# Walking through a minibinder's interface with a Fur family regulator

The target was a Fur family transcriptional regulator from Gammaproteobacteria, possibly a single domain of it.

Target sequence: MIKSMDGKAIQGQHNHRGCVDHALQTAEQICLKKDVRLTAIRRRVLELICANHKAIGAYELLDLFRVQDPKAKPVTIYRALDFLMAVGLVHKIESLNAFIGCLQAETQHKSAILICDQCKNAYEIDATSVYDSIFALSEAVQFRPQYLTLELHGLCASCSKV

Starting binder, 67 residues: QQESRRERLRREFEMYKELYEEAQEEYEQLKQSGGGVDPDYYEDIEEDMEYLRKKLRKLRRELERLQ

All structures and outcomes here are a model's predictions, plausible but unverified by experiment.

The binder laid two helices against the target. On helix 1, Met15, Tyr16 and Leu19 rested on the target's Tyr78, and Leu19 also reached its Pro74. Arg8, Glu12 and Glu26 formed salt bridges with the target's Glu94, Lys92 and Lys73, respectively.

On helix 2, Asp48, Tyr51 and Leu52 gathered around the target's Val75, while Tyr41 leaned on its Lys73. Asp48 paired with the target's Arg79, and Lys55 with its Asp82. Each design below was made from, and compared with, the current lead, initially this starting binder.

## 1. K31L/I45L/E50A/Y51F

Versus the starting binder, K31L/I45L/E50A/Y51F was predicted to bind better, and it became the current lead. Tyr51 had lain against the target's Val75, Tyr78, Arg79 and Asp82, hydrogen bonding to Asp82 and the Tyr78 backbone. Phe51 kept the packing without those bonds, suggesting that the ring mattered more than the hydroxyl.

Position 45 only grazed the target's Lys73 before and after, positions 31 and 50 made no lasting contact, and the binder's Tyr41 loosened its hold on Lys73. No single change could be credited.

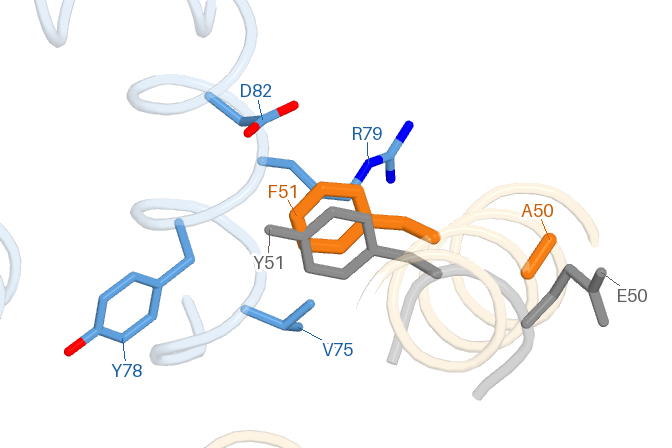
Y51F and E50A near the target's Val75, Tyr78, Arg79 and Asp82, with old side chains gray, new ones orange and target residues blue. The close-ups each come from a single predicted structure, whose polar contacts are dashed; only those that persist from model to model count as bonds in the text.

## 2. Y16L/L19M/E47Y/D48Y

The complex bearing Y16L/L19M/E47Y/D48Y was likely far looser than the current lead's. The model could not place this binder reliably. Glu47 and Asp48 had both paired with the target's Arg79, and tyrosines offer no such charge. Helix 1's packing against the target's Pro74 and Tyr78 may have suffered too.

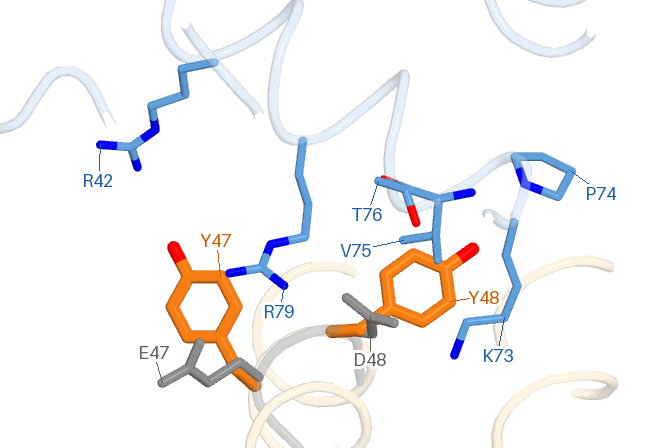
D48Y and E47Y laid onto the earlier pose, near the target's Lys73, Val75 and Arg79.

## 3. Q2H/Y16F

With Q2H/Y16F, the binder was expected to bind more readily, and both changes were carried forward. Position 2, in a loop, had no persistent contact either way. Phe16 lay against the target's Tyr78 as Tyr16 had. A less polar ring may suit that aromatic neighbor, although Y16F was not tested alone.

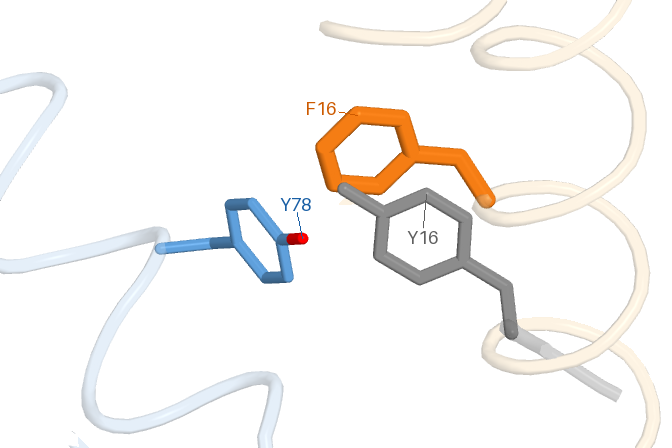
Y16F beside the target's Tyr78.

## 4. Y41K/L52W

Introducing Y41K/L52W gave a predicted improvement, making this design the current lead. On helix 2, Leu52 had reached only the target's Val75, whereas Trp52 spread across Pro74, Val75 and Tyr78. The broad indole ring plausibly covered this nonpolar patch more fully. Lys41 gave up Tyr41's faint touch on the target's Lys73.

Elsewhere, the binder's Arg8 settled against the target's Ser95, and Met15 eased away from its Tyr78. Glu47 traded its salt bridge with the target's Arg79 for a backbone hydrogen bond.

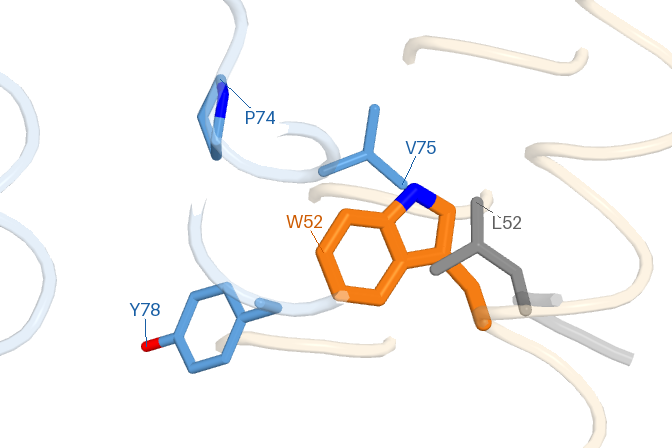
L52W with the target's Pro74, Val75 and Tyr78.

## 5. Y27R/K54M

Y27R/K54M yielded a binder predicted to be about as tight as the current lead, and it was not kept. Position 27 stayed clear of the target. Met54 brushed the target's Asp82, where Lys54 had made no lasting contact, but that apparently added little.

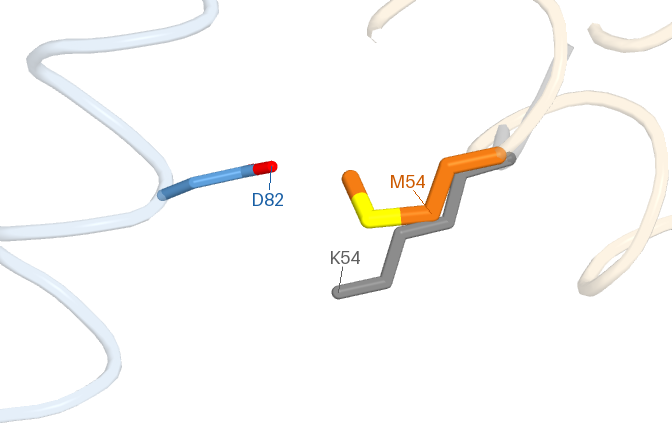
K54M near the target's Asp82.

## 6. E47Y/F51L

Versus the current lead, E47Y/F51L was predicted to bind far worse. No trustworthy pose emerged. Leucine may have been too small to replace the Phe51 ring across the target's Val75, Tyr78, Arg79 and Asp82. However, E47Y, next to the target's Arg79, also appeared in design 2 and could share the blame.

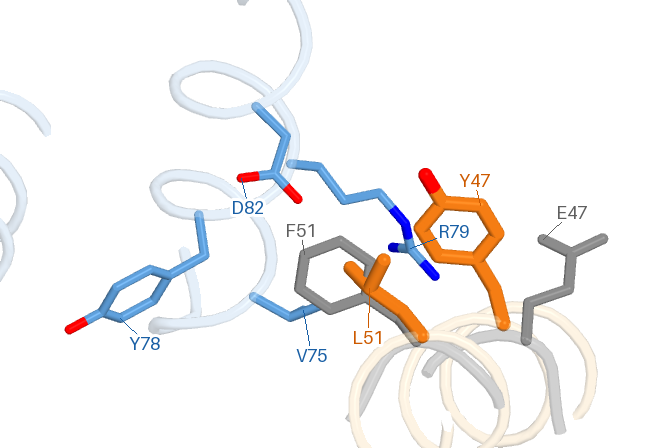
F51L and E47Y laid onto the earlier pose, with the target's Val75, Tyr78, Arg79 and Asp82.

## 7. E12Y/F16I/D48S/F51Y

The complex with E12Y/F16I/D48S/F51Y was likely much looser, and its arrangement was uncertain. The changes removed the charges through which Glu12 had held the target's Lys92 and Asp48 its Lys73 and Arg79. Ile16 also lacked a ring to set against the target's Tyr78. Tyr51 had been tolerated in the starting binder, so it seemed a less likely cause.

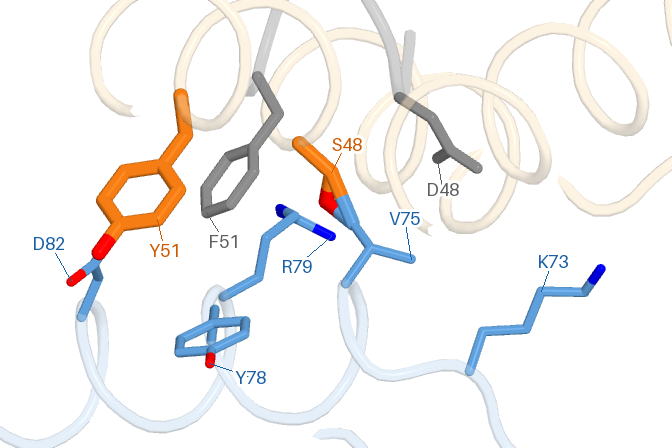
F51Y and D48S with the target's Lys73, Val75, Tyr78, Arg79 and Asp82.

## 8. L19D/E46G

Given L19D/E46G, the binder was expected to bind far less readily. Asp19 still met the target's Pro74, as Leu19 had, and added a hydrogen bond to its Tyr59. That bond probably did not repay the cost of putting a charge against a nonpolar ring. Position 46 made no regular contact, but glycine could have destabilized helix 2.

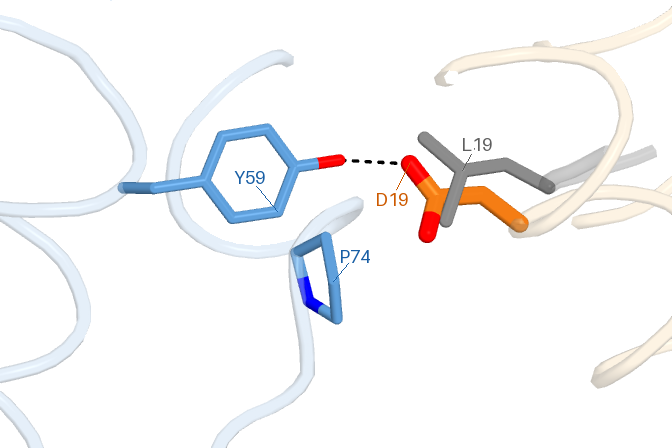
L19D with the target's Tyr59 and Pro74.

## 9. R10Q/E21K/E43R/E46R

Introducing R10Q/E21K/E43R/E46R left predicted binding about the same, so the current lead stayed. None of these helical positions engaged the target before or after, which may explain why even charge reversals were tolerated.

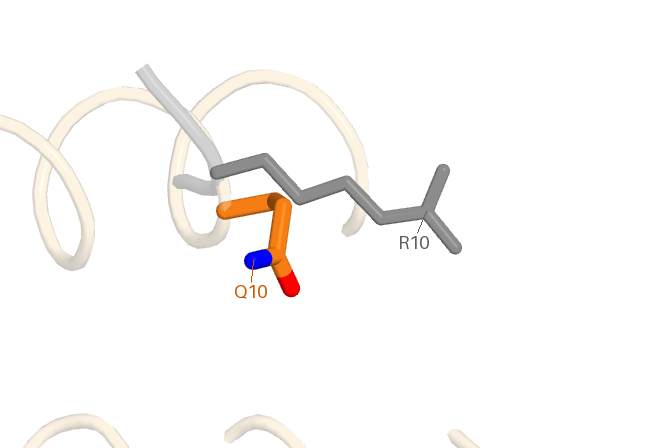
R10Q, with no target residue close enough to draw.

## 10. V37A/E62Q

V37A/E62Q produced a binder modelled as roughly equal to the current lead, and it was set aside. Neither position 37 in the loop nor position 62 on helix 2 had a lasting target contact to lose, and neither gained one.

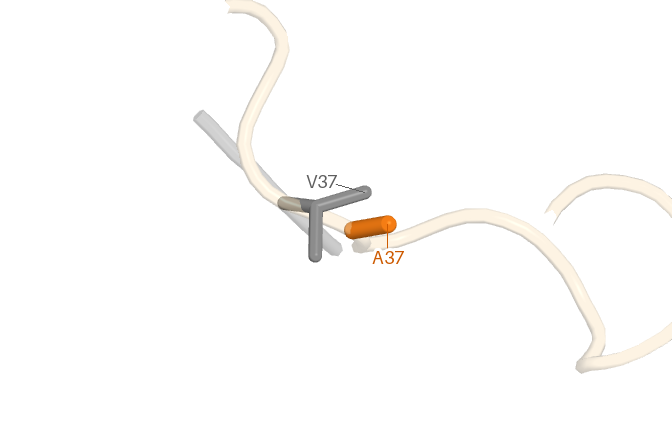
V37A, with no target residue near enough to show.

## 11. E22N/D44E/E47D/R65A

Versus the current lead, E22N/D44E/E47D/R65A was predicted to bind about equally well, and it was not adopted. The longer Glu44 gained a salt bridge to the target's Lys73 while the binder's Glu26 lost its own, perhaps an even trade. Asp47 preserved the backbone hydrogen bond with the target's Arg79. Positions 22 and 65 stayed out of the interface.

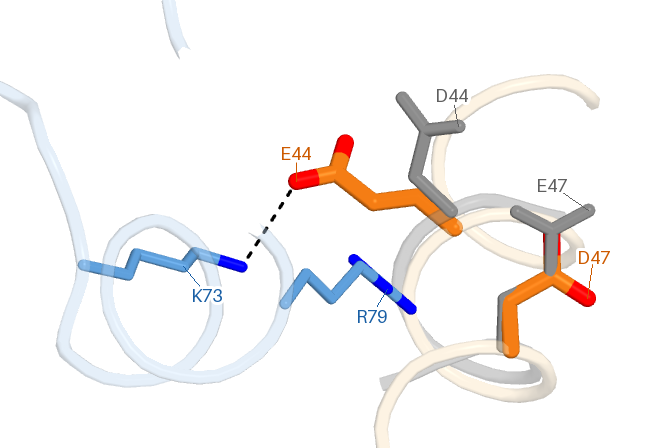
E47D and D44E with the target's Lys73 and Arg79.

## 12. L19D/Q32A

The complex bearing L19D/Q32A was likely looser than the current lead's. Asp19 again sat against the target's Pro74 and hydrogen bonded to its Tyr59, and the binder's Arg8 gained a hydrogen bond to the target's Glu94 backbone. Position 32 had no contact, so the evidence again pointed to a charge being unwelcome at 19. The loss was smaller than in design 8, where Gly46 may have added a penalty.

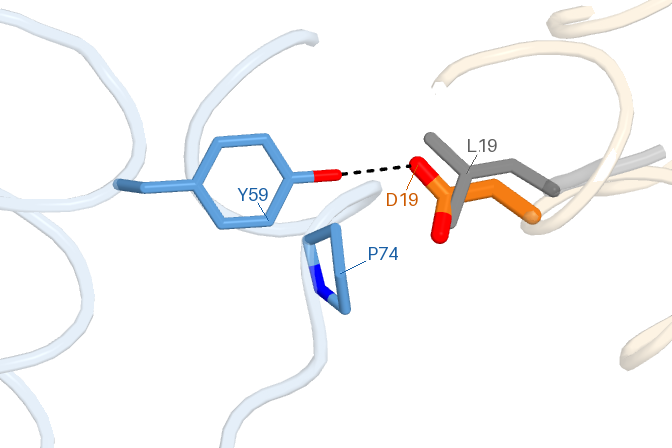
L19D beside the target's Tyr59 and Pro74.

## 13. R8Y/E12Q/F16M/D48E

With R8Y/E12Q/F16M/D48E, the binder was expected to bind much less readily. Tyr8 left the target's Ser95 to pack against and hydrogen bond with its Asn97. Neutral Gln12 lost the salt bridge to the target's Lys92 and only skimmed Asn97, while Met16 still met Tyr78, without a ring.

Glu48 kept the target's Lys73 and Val75 but lost its Arg79, suggesting that side-chain length mattered as well as charge. Any of these changes could have contributed.

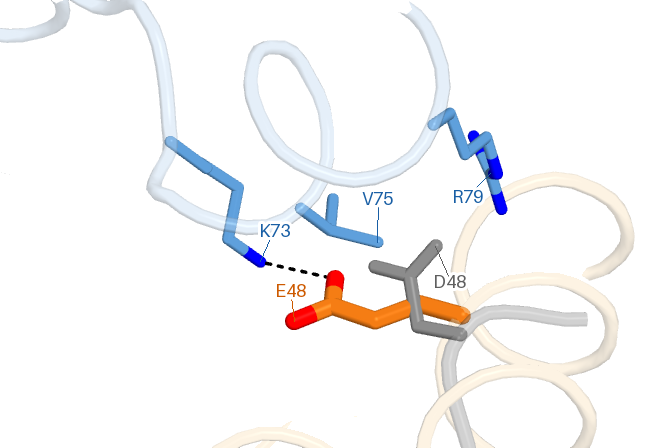
D48E with the target's Lys73, Val75 and Arg79.

## 14. F16M/W52F

Introducing F16M/W52F caused a large predicted impairment. The model found no dependable placement. Phe16 and Trp52 had both pressed on the target's Tyr78, one from each helix, so replacing both plausibly weakened the center of the interface.

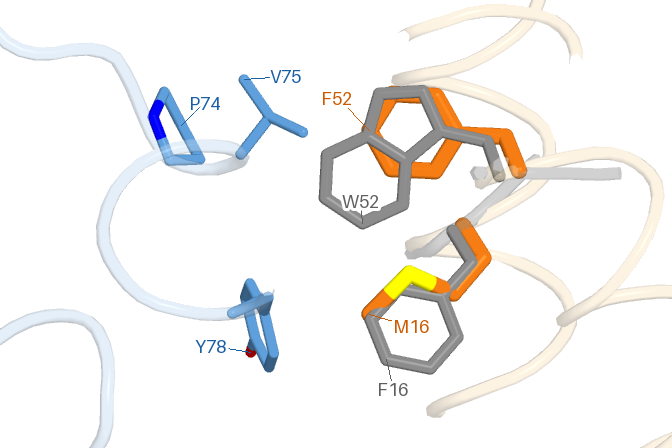
W52F and F16M laid onto the earlier pose, with the target's Pro74, Val75 and Tyr78.

## 15. L30F/K54M

L30F/K54M gave a binder predicted to be about as tight as the current lead, which was retained. Position 30 remained outside the interface. As in design 5, Met54 merely grazed the target's Asp82, a charged partner with little to offer a nonpolar side chain.

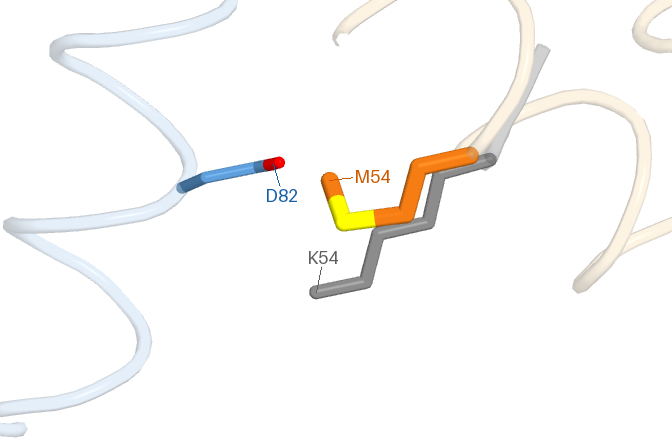
K54M beside the target's Asp82.

## 16. R8N/F16L

Versus the current lead, R8N/F16L was predicted to bind worse. Asn8 replaced Arg8's packing on the target's Ser95 with a hydrogen bond to that residue's backbone. Leu16 still met the target's Tyr78, but perhaps less snugly than a flat ring. The two effects could not be separated.

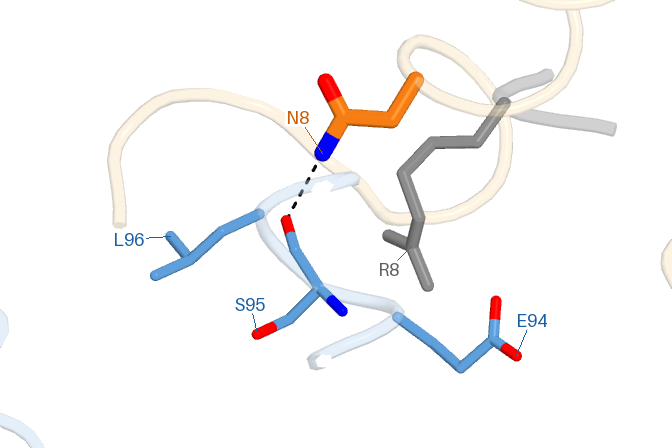
R8N with the target's Glu94, Ser95 and Leu96.

## 17. E12D/L19V

The complex with E12D/L19V was likely far looser, and the model could not settle on its geometry. Both changes kept the chemistry but shortened the side chain. Asp12 may have fallen short of the target's Lys92, and Val19 of its Pro74. Valine also tends to favor helices less than leucine does.

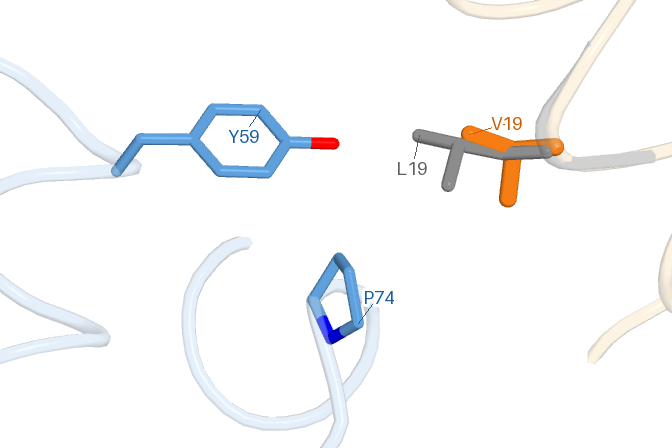
L19V laid onto the earlier pose, with the target's Tyr59 and Pro74.

## 18. M15F/F16Y

Carrying M15F/F16Y, the binder was expected to bind far less readily. Its position on the target was unresolved. Met15 had only brushed the target's Tyr59 and Tyr78, and a rigid ring may have crowded them. Tyr16 had packed against the target's Tyr78 in earlier leads, making M15F the stronger suspect, though an unproven one.

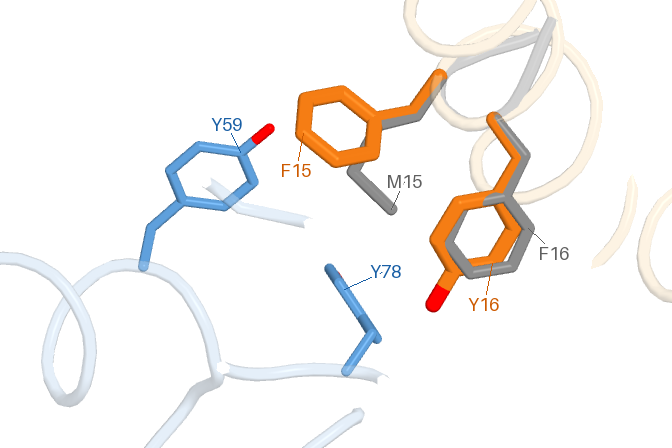
M15F and F16Y laid onto the earlier pose, with the target's Tyr59 and Tyr78.

## 19. E21R/W52F/L56M/R60E

Introducing E21R/W52F/L56M/R60E sharply impaired predicted binding. Phe52 kept the target's Val75 but lost Pro74 and Tyr78, although the binder's Met15 returned to Tyr78. Positions 21, 56 and 60 made no lasting contact. Together with design 14, this suggested that position 52 needed tryptophan's breadth, and that aromatic character alone was insufficient.

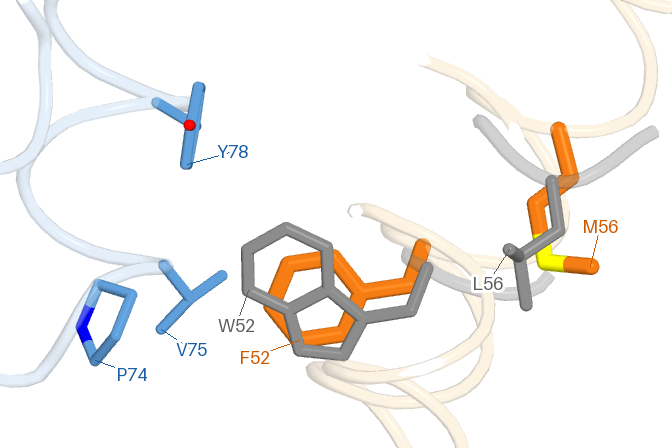
W52F and L56M with the target's Pro74, Val75 and Tyr78.

## The resulting binder

Design 4 was the best overall, carrying Q2H/Y16F/K31L/Y41K/I45L/E50A/Y51F/L52W. It was predicted to bind far better than the starting binder, with a confidently modelled interface.

Final sequence: QHESRRERLRREFEMFKELYEEAQEEYEQLLQSGGGVDPDKYEDLEEDMAFWRKKLRKLRRELERLQ

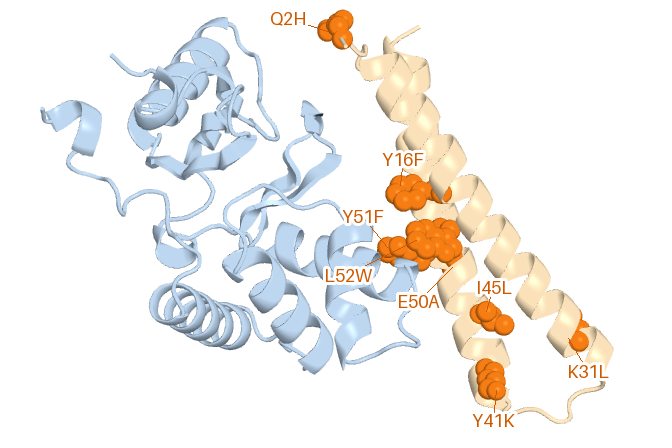
The final complex, with the target pale blue, the binder pale orange and side chains that differ from the start as orange spheres.

## What this target wants from a binder

The predictions favored broad nonpolar cover of the target's Pro74, Val75 and Tyr78. On the binder, that meant tryptophan at 52, phenylalanine at 16 and 51, and leucine at 19.

Around this core, they favored complementary charges of suitable length. The binder's Asp48 paired with the target's Lys73 and Arg79, Glu12 with its Lys92, Glu26 with its Lys73, and Lys55 with its Asp82. The binder's Arg8 and Glu47 added contacts with the target's Ser95 and Arg79, respectively.

The predictions disfavored aspartate at 19, despite its added hydrogen bond, and phenylalanine in place of Trp52. Designs that lost the ring at 16 or 51, altered the acids at 12 or 48, or put a ring at 15 or 47 also fared poorly. These changes always came with others, so each warning remains an inference. Changes away from the interface mostly made little predicted difference, though glycine within a helix deserves caution.